# Fitting a nanobody to the surface of CcmA

A surface that mixes charged, polar and oily groups poses a difficult chemical problem. Covering a nonpolar patch releases water favorably, but covering a charge or a backbone amide carries a cost unless the binder supplies a partner. The site considered here, on the heme ABC exporter ATP-binding protein CcmA from a Gammaproteobacteria bacterium, presents all of these across helices, a strand and loops.

Target sequence: MEILVNSATCCINSNIIFENANISLTNSEICIIMGPNGCGKTTFIKCLCNIQNLEHGQVLIDSIDLRDADSNYLDNILYIGHKNSLNNDLTVKENLEYLSALDSTANNNEVNKINDAMEYFDLCRYRDFMVSTLSEGNKKKTSLARLIMSSKKIWLLDEPLSSLDEISTKNLINLFSEHQKKGGIIITSSHYDFSESVENFKLFRMEN

Starting nanobody (VHH): EVQLVESGGGLVQAGGSLRLSCVASGILSNLIPYAWYRQPPGNERDWVATIIGDGTFYADSVKGRFTVSRDNAKNTLYLQMNSLEPEDTATYYCWDADEQIWGQGTLVTVSS

Here is the predicted structure of the unmutated complex.
Amino acid sequence: MEILVNSATCCINSNIIFENANISLTNSEICIIMGPNGCGKTTFIKCLCNIQNLEHGQVLIDSIDLRDADSNYLDNILYIGHKNSLNNDLTVKENLEYLSALDSTANNNEVNKINDAMEYFDLCRYRDFMVSTLSEGNKKKTSLARLIMSSKKIWLLDEPLSSLDEISTKNLINLFSEHQKKGGIIITSSHYDFSESVENFKLFRMEN
Amino acid sequence: EVQLVESGGGLVQAGGSLRLSCVASGILSNLIPYAWYRQPPGNERDWVATIIGDGTFYADSVKGRFTVSRDNAKNTLYLQMNSLEPEDTATYYCWDADEQIWGQGTLVTVSS
Repeated sequence: MEILVNSATCCINSNIIFENANISLTNSEICIIMGPNGCGKTTFIKCLCNIQNLEHGQVLIDSIDLRDADSNYLDNILYIGHKNSLNNDLTVKENLEYLSALDSTANNNEVNKINDAMEYFDLCRYRDFMVSTLSEGNKKKTSLARLIMSSKKIWLLDEPLSSLDEISTKNLINLFSEHQKKGGIIITSSHYDFSESVENFKLFRMEN
Repeated sequence: EVQLVESGGGLVQAGGSLRLSCVASGILSNLIPYAWYRQPPGNERDWVATIIGDGTFYADSVKGRFTVSRDNAKNTLYLQMNSLEPEDTATYYCWDADEQIWGQGTLVTVSS
């Protein structure tokens, strides 16, 4: 699988957010999008999953535009935004159950996957807690637990390391490496450069 | 910026039906959870239903009576409410889980 971002420009309310972006990715690669807050990292990731329109340019997956009716690209994406996409009025377990519906591939043992995900991120004690009662770090871990449950090939992650303690950060980076070994593709924004901890990486710096 | 605008509220007799609409200014995405909440007069906002991809999820109080759906071509979410009871009287809001934004709300009043 090849992902090509070709001369991509995004404007919001007549303001250029980013312009003429070019990236290519293939199996087992991680792209780390870096830049200061407000430089357009979130918008860029949203453009890659068709949550935000491009003004110019295109995103091609095996030479097929992501907006093409024949594209199955969006079906292969796990997207986690920076605000975690959790329902505050449901428990940790209930959130993971409904979020597992995005992973529509066969061969999921959902019960074991959800339990494994909670164990991986040290969430078992919070299983029956309402998400509204969690710390920001535990909300982030709950959202990231989706990575354990998912069989999606492409991970689009906005600031996944923010609010994590040191141990959880190391675990997430290890999970990235495991995904790459399976041929998975990762596109992620970050405030700091963790490229020393991964292989097959590209840095994409968004600066004005 | 995504904006959400609810409509379809009004006065209905107990046992009746209404369909609420939520029009998004941006793109509705199968990758994002969207939800309906309601706020009964004088009470806190309660979760009603969530749609994510093809999955739908409901609060126990509305299961079997309410159906959430979407039409991505129209950038519109729907809440079909059947067998309405006076306890369903509330202002109904749609919610985008990714941006964590609310619509303005639409009032549903169920008379006995």

All structures and binding outcomes here come from computation, not from measurement. Residues are numbered sequentially along each chain, without an antibody numbering scheme. Each mutant carries one edit to the incumbent, the best design so far, and is compared with it.

## CDR3 beside the target's Lys46 and Tyr79

The mutant D98H scores far below the starting design. In CDR3, the binder's Asp98 forms a salt bridge with the target's helical Lys46 while packing against and hydrogen bonding to Tyr79 on a strand. Histidine touches both and keeps the hydrogen bond, but it has no negative charge to offer the lysine, a likely cause of the drop. The binder's Gln100 also loses its hydrogen bond to the backbone of target Lys83.

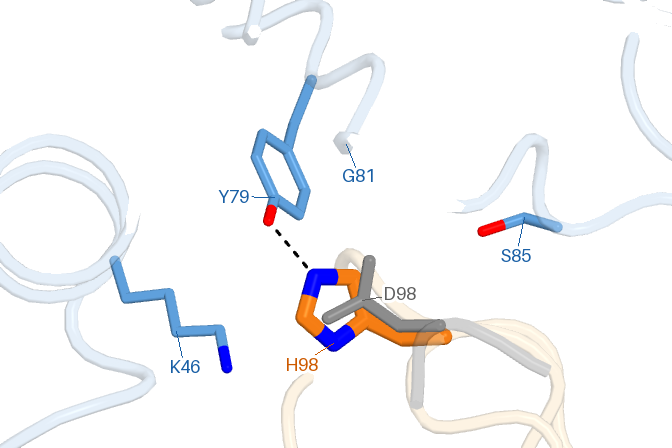
D98H near target Lys46 and Tyr79, with the old side chain in gray, the new one in orange and target residues in blue. Only one of the repeated predictions is pictured each time, with dashes for its possible hydrogen bonds; the description keeps to bonds found in a majority of the models.

With D98L, predicted binding is weaker. Leucine is close to aspartate in shape but nonpolar, so it retains packing on target Tyr79 and gives up both the salt bridge and the hydrogen bond. The binder's Leu31 and Pro33 also lose contact with target Tyr79 and Ser85, respectively. Shape alone appears insufficient here.

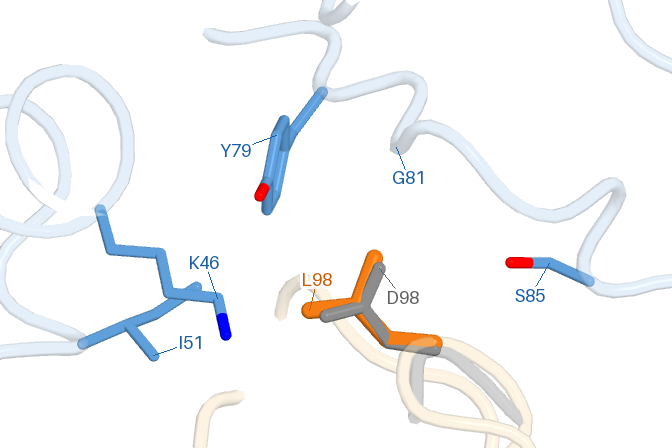
D98L with target Lys46, Ile51 and Tyr79.

## CDR1 and the edge of CDR2

G53R scores about level with the incumbent and is not kept. The binder's Gly53, in CDR2, only grazes target Leu102. Arginine brings a positive charge near target Lys152, and binder Pro33 loses its contact with target Ser85. A flexible side chain at the rim may be exposed enough for water to screen the repulsion.

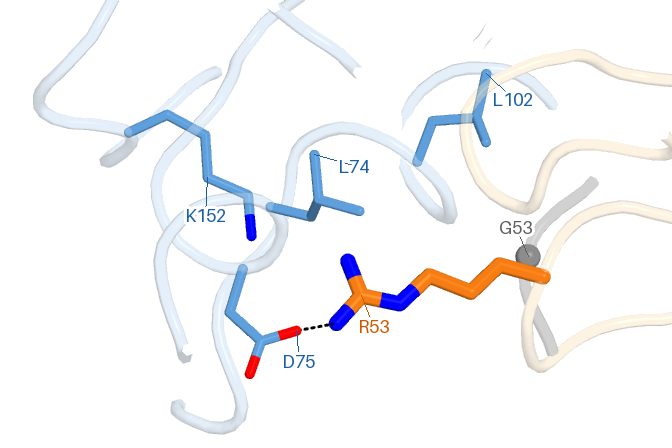
G53R with target Leu102 and Lys152.

L31W gives a far poorer predicted binder. Leu31 of CDR1 rests on a largely nonpolar patch formed by the target's Cys49, Ile77 and Tyr79. Tryptophan keeps these contacts, reaches Leu74 and hydrogen bonds to the backbone of Ile77, while binder Pro33 loses its packing on target Tyr98. The added contacts do not explain the result; perhaps the indole is too bulky to fit without disturbing the loop.

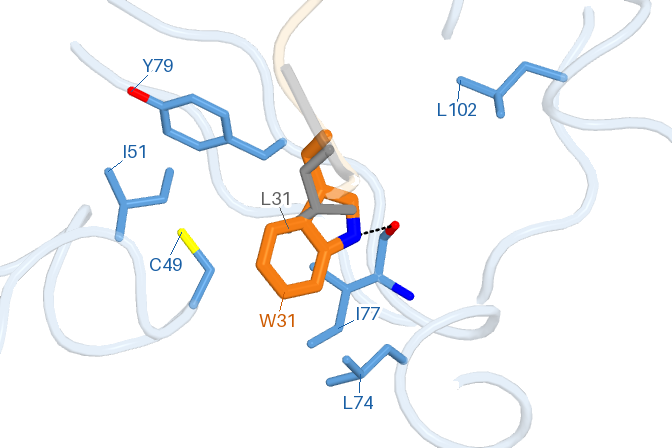
L31W among target Cys49, Leu74, Ile77 and Tyr79.

The predicted effect of P33Y is negative. The binder's Pro33 packs on target Ser85 and Tyr98, whereas tyrosine packs on and hydrogen bonds to Asn87. Target Tyr98 also loses its contact with binder Thr50 and gains one with Trp47. Proline's compact ring and restricted backbone may suit CDR1 better than a long aromatic side chain does.

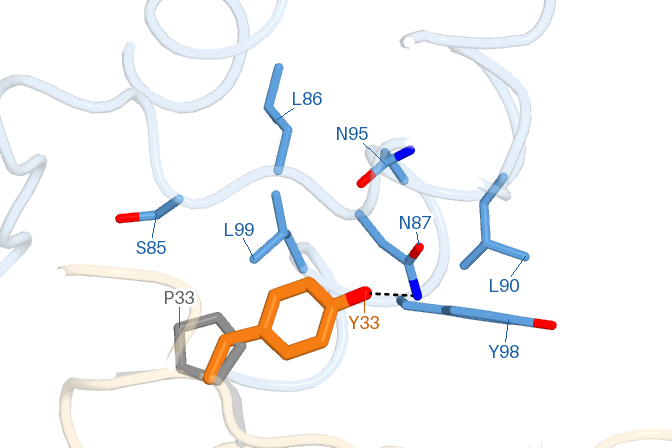
P33Y with target Ser85, Asn87 and Tyr98.

N30S leaves predicted binding essentially unchanged, and the starting design remains the incumbent. The binder's Asn30 merely brushes target Leu102, and serine is just as lightly engaged with Leu74. Binder Ile27 gains a contact with target Asn53 as Pro33 loses the one with Ser85. Position 30 seems to contribute little directly.

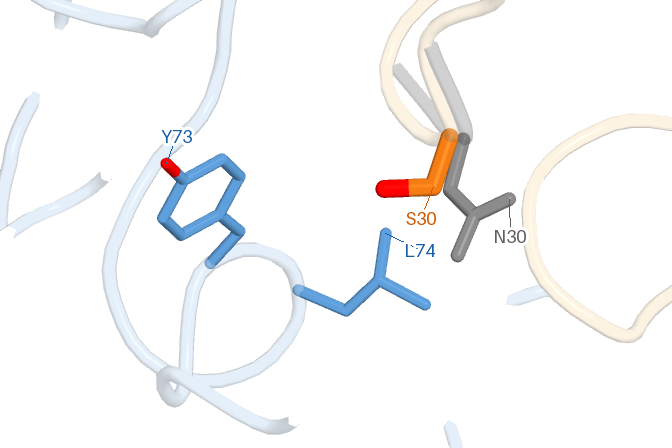
N30S near target Tyr73 and Leu74.

## CDR3 along the target's polar loop and strand

Q100Y is expected to enhance affinity, and this mutant becomes the incumbent. The binder's Gln100 packs on target Lys83 and hydrogen bonds to its backbone. Tyrosine packs on both Lys83 and Ser85, and its hydrogen bond goes to the backbone of Ser85. A broad ring can lie against the hydrocarbon part of a lysine, which may help here.

The change also spreads. The binder's framework Trp47 gains packing on target Asn87 and a backbone hydrogen bond to Asp89, and binder Thr50 gains a hydrogen bond to target Tyr98. Binder Pro33 loses contact with that tyrosine, and binder Tyr37 loses its hydrogen bond to target Asn87. The benefit may therefore reflect a reseating of the interface as well as the ring itself.

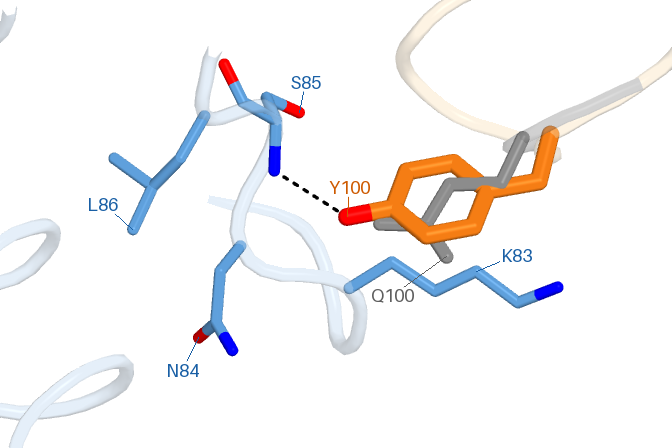
Q100Y beside target Lys83, Asn84 and Ser85.

D98H, now made alongside binder Tyr100, is expected to reduce affinity sharply. Histidine again keeps the hydrogen bond to target Tyr79 but loses the salt bridge to Lys46. The binder's newly gained Trp47 and Thr50 interactions disappear, while its Tyr37 bonds to target Asn87 once more. A large loss in two backgrounds supports the inference that the charge matters.

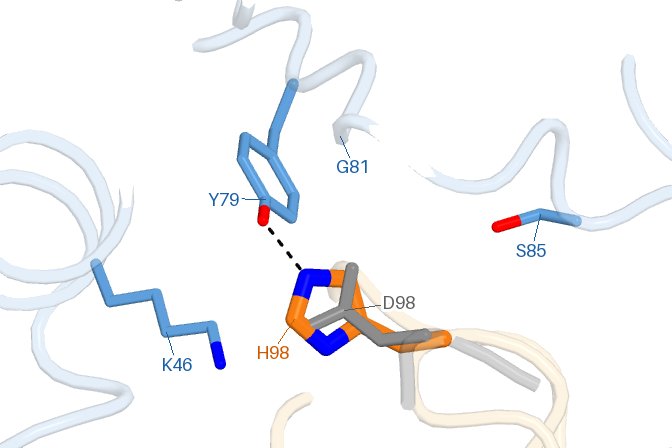
D98H in the Q100Y background, with target Lys46 and Tyr79.

## The rim and the helix bearing target Tyr98

The predicted effect of N30D is neutral, so the edit is set aside. Like asparagine, aspartate at this CDR1 position hardly reaches target Leu102, and its charge finds no partner. Binder Thr50 loses its hydrogen bond to target Tyr98 without an evident penalty. Together with the serine mutant, this suggests a tolerant, peripheral position.

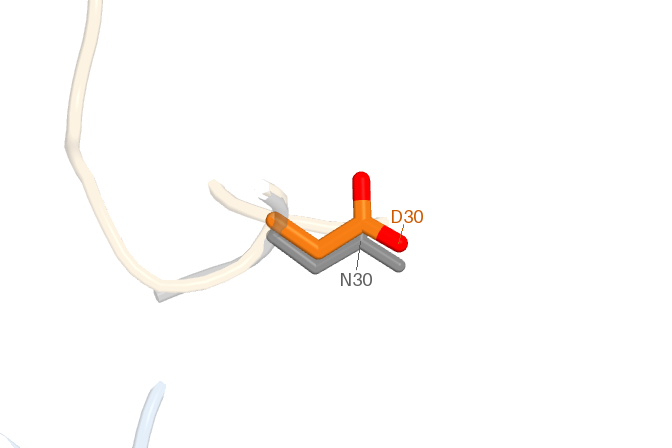
N30D, with no target residue close enough to be drawn.

T50S scores above the incumbent and replaces it. At this CDR2 position, threonine and serine both pack on the target's Tyr98 and hydrogen bond to it, so the contacts do not account for the gain. Removing threonine's methyl group may ease crowding or let the hydroxyl take a better angle.

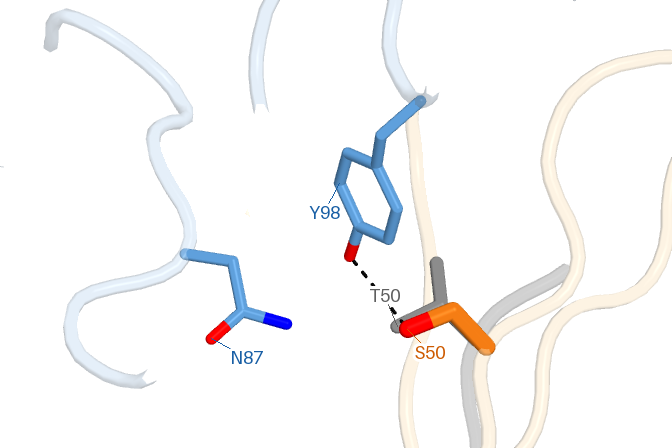
T50S with target Asn87 and Tyr98.

Predicted binding is weaker for F57L. Phe57 of CDR2 spans the target's Tyr98 and Ala101, about one helical turn apart, but leucine reaches only Tyr98. Binder Ile52 also loses target Ala101, and binder Pro33 loses target Leu102, although binder Glu99 gains a backbone hydrogen bond to target Lys83. The flat ring probably covers this helix face more fully.

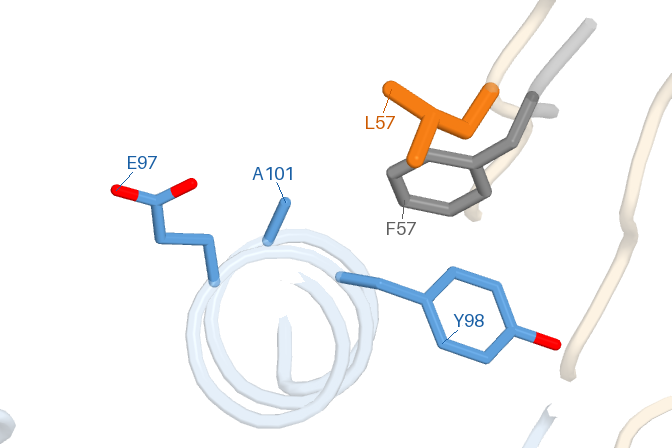
F57L with target Glu97, Tyr98 and Ala101.

## CDR3 against target Lys83 and Ser85

A97S is neither a better nor a poorer predicted binder, and alanine stays. Both binder residues pack on target Ser85 and hydrogen bond to it through their own backbone. A main-chain interaction can survive a small side-chain change, and the added hydroxyl finds no new partner on the target.

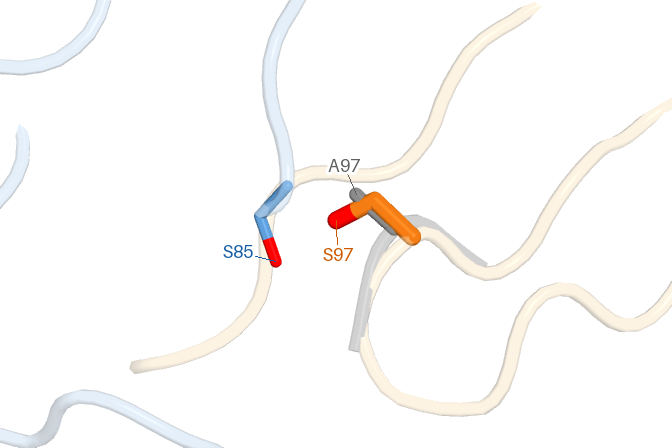
A97S beside target Ser85.

Y100N scores far below the incumbent. The binder's Tyr100 packs on target Lys83 and bonds to the backbone of Ser85, whereas asparagine scarcely touches Lys83. Binder Trp47 loses its hold on target Asp89, and binder Ile52 loses target Ala101. New hydrogen bonds from binder Tyr37 to target Asn87 and Asp89, and packing of binder Trp95 on Asn87, do not compensate. Glutamine and tyrosine both reach the target's backbone, so asparagine is probably too short.

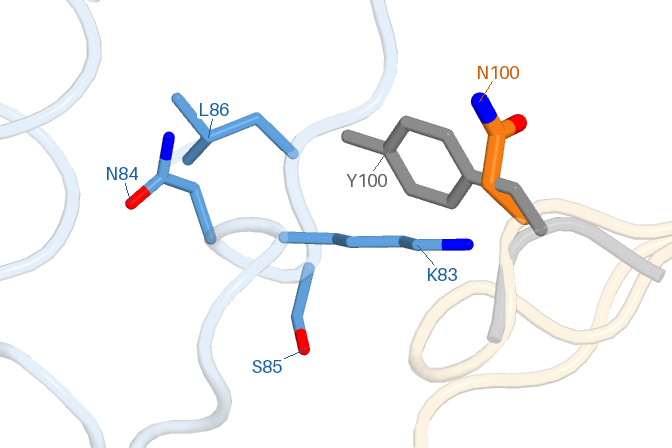
Y100N with target Lys83, Asn84 and Ser85.

## Side-chain volume in CDR2 and CDR3

The predicted effect of I52V is positive, and the edit is carried forward. In this incumbent, Ile52 of CDR2 packs on the target's Tyr98, Ala101 and Leu102. Valine keeps all three contacts with one carbon fewer. The contacts alone give no reason for the improvement, but a smaller branched side chain may settle against the helix with less strain.

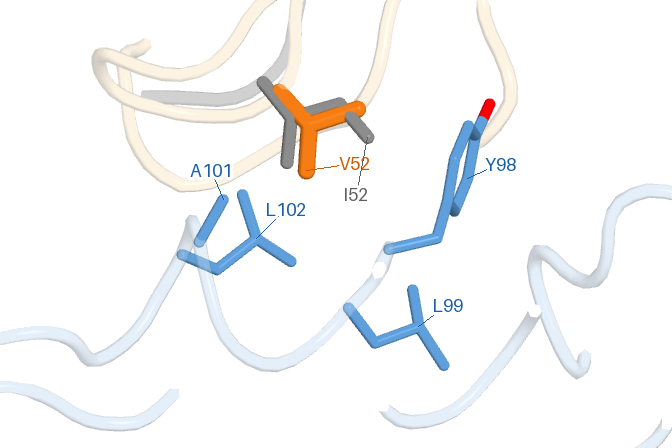
I52V against target Tyr98, Ala101 and Leu102.

V52F is a poorer predicted binder. Phenylalanine retains target Tyr98 and Leu102 but exchanges Ala101 for Leu99. Binder Pro33 shifts from target Leu102 to Tyr98, and binder Ser50 loses its hydrogen bond to that tyrosine. Valine scores above both larger residues tried here, which suggests that space is limited.

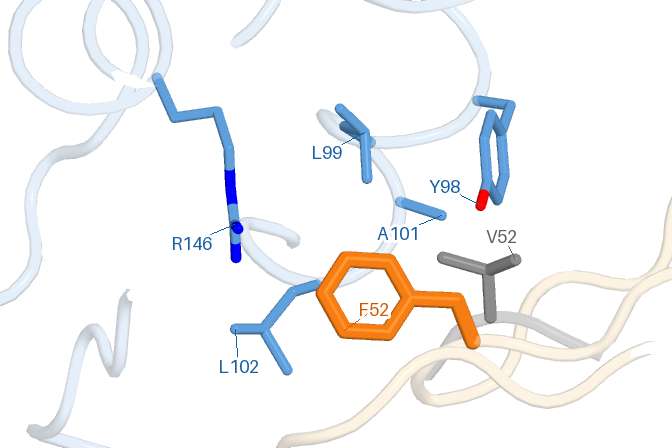
V52F with target Tyr98, Leu99, Ala101 and Leu102.

D98W is expected to reduce affinity. Tryptophan packs broadly on the target's Lys46, Cys49, Ile51 and Tyr79, but forfeits aspartate's salt bridge and hydrogen bond. The binder's Ala97 and Tyr100 also lose their hydrogen bonds to target Ser85. Every replacement tried here removes the charge pair and scores lower, although that does not explain why histidine is the most costly.

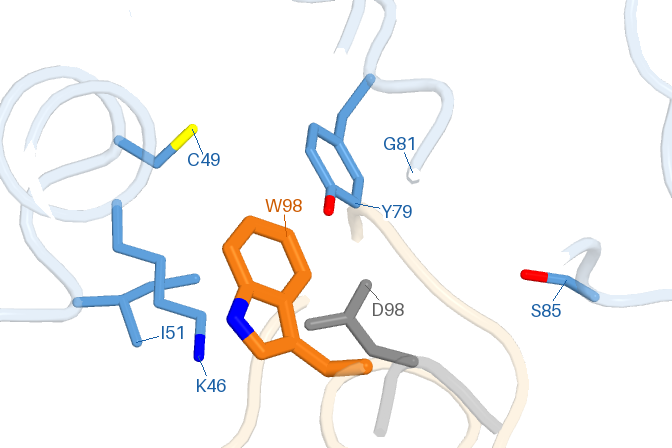
D98W among target Lys46, Cys49, Ile51 and Tyr79.

## The interface as a whole

The best design combines Q100Y, T50S and I52V. It scores far above the starting nanobody, and its interface is predicted with confidence.

Final sequence: EVQLVESGGGLVQAGGSLRLSCVASGILSNLIPYAWYRQPPGNERDWVASIVGDGTFYADSVKGRFTVSRDNAKNTLYLQMNSLEPEDTATYYCWDADEYIWGQGTLVTVSS

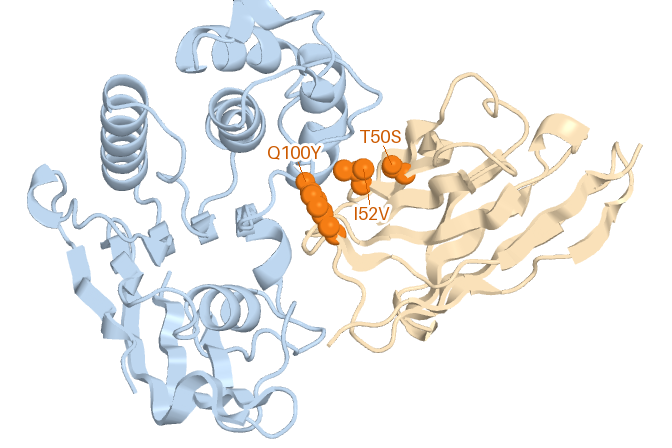
The final complex, with the target in pale blue, the binder in pale orange and the side chains that differ from the start as orange spheres.

The predictions favor a negative charge at binder position 98, where aspartate pairs with target Lys46 and hydrogen bonds to Tyr79. Binder Glu99 also pairs with Lys46, though no edit tests its contribution. At binder position 100, they favor tyrosine, which can lie on target Lys83 and reach the backbone of Ser85, with a small residue at binder position 97 alongside.

Against the target helix bearing Tyr98, Ala101 and Leu102, the preferred binder residues are a small hydroxyl-bearing serine at 50, a compact valine at 52 and an aromatic phenylalanine at 57. In CDR1, Leu31 suits the target's Cys49, Ile77 and Tyr79 patch, and proline is preferred to tyrosine at 33. Framework Trp47, also untested, covers the target's Asn87, Asp89 and Leu90, while binder positions 30 and 53 tolerate the edits tried.

The changes to avoid, according to the predictions, are removing the charge at binder position 98, placing a short side chain at 100, trading the ring at 57 for leucine, and introducing bulky aromatics at 31, 33 or 52.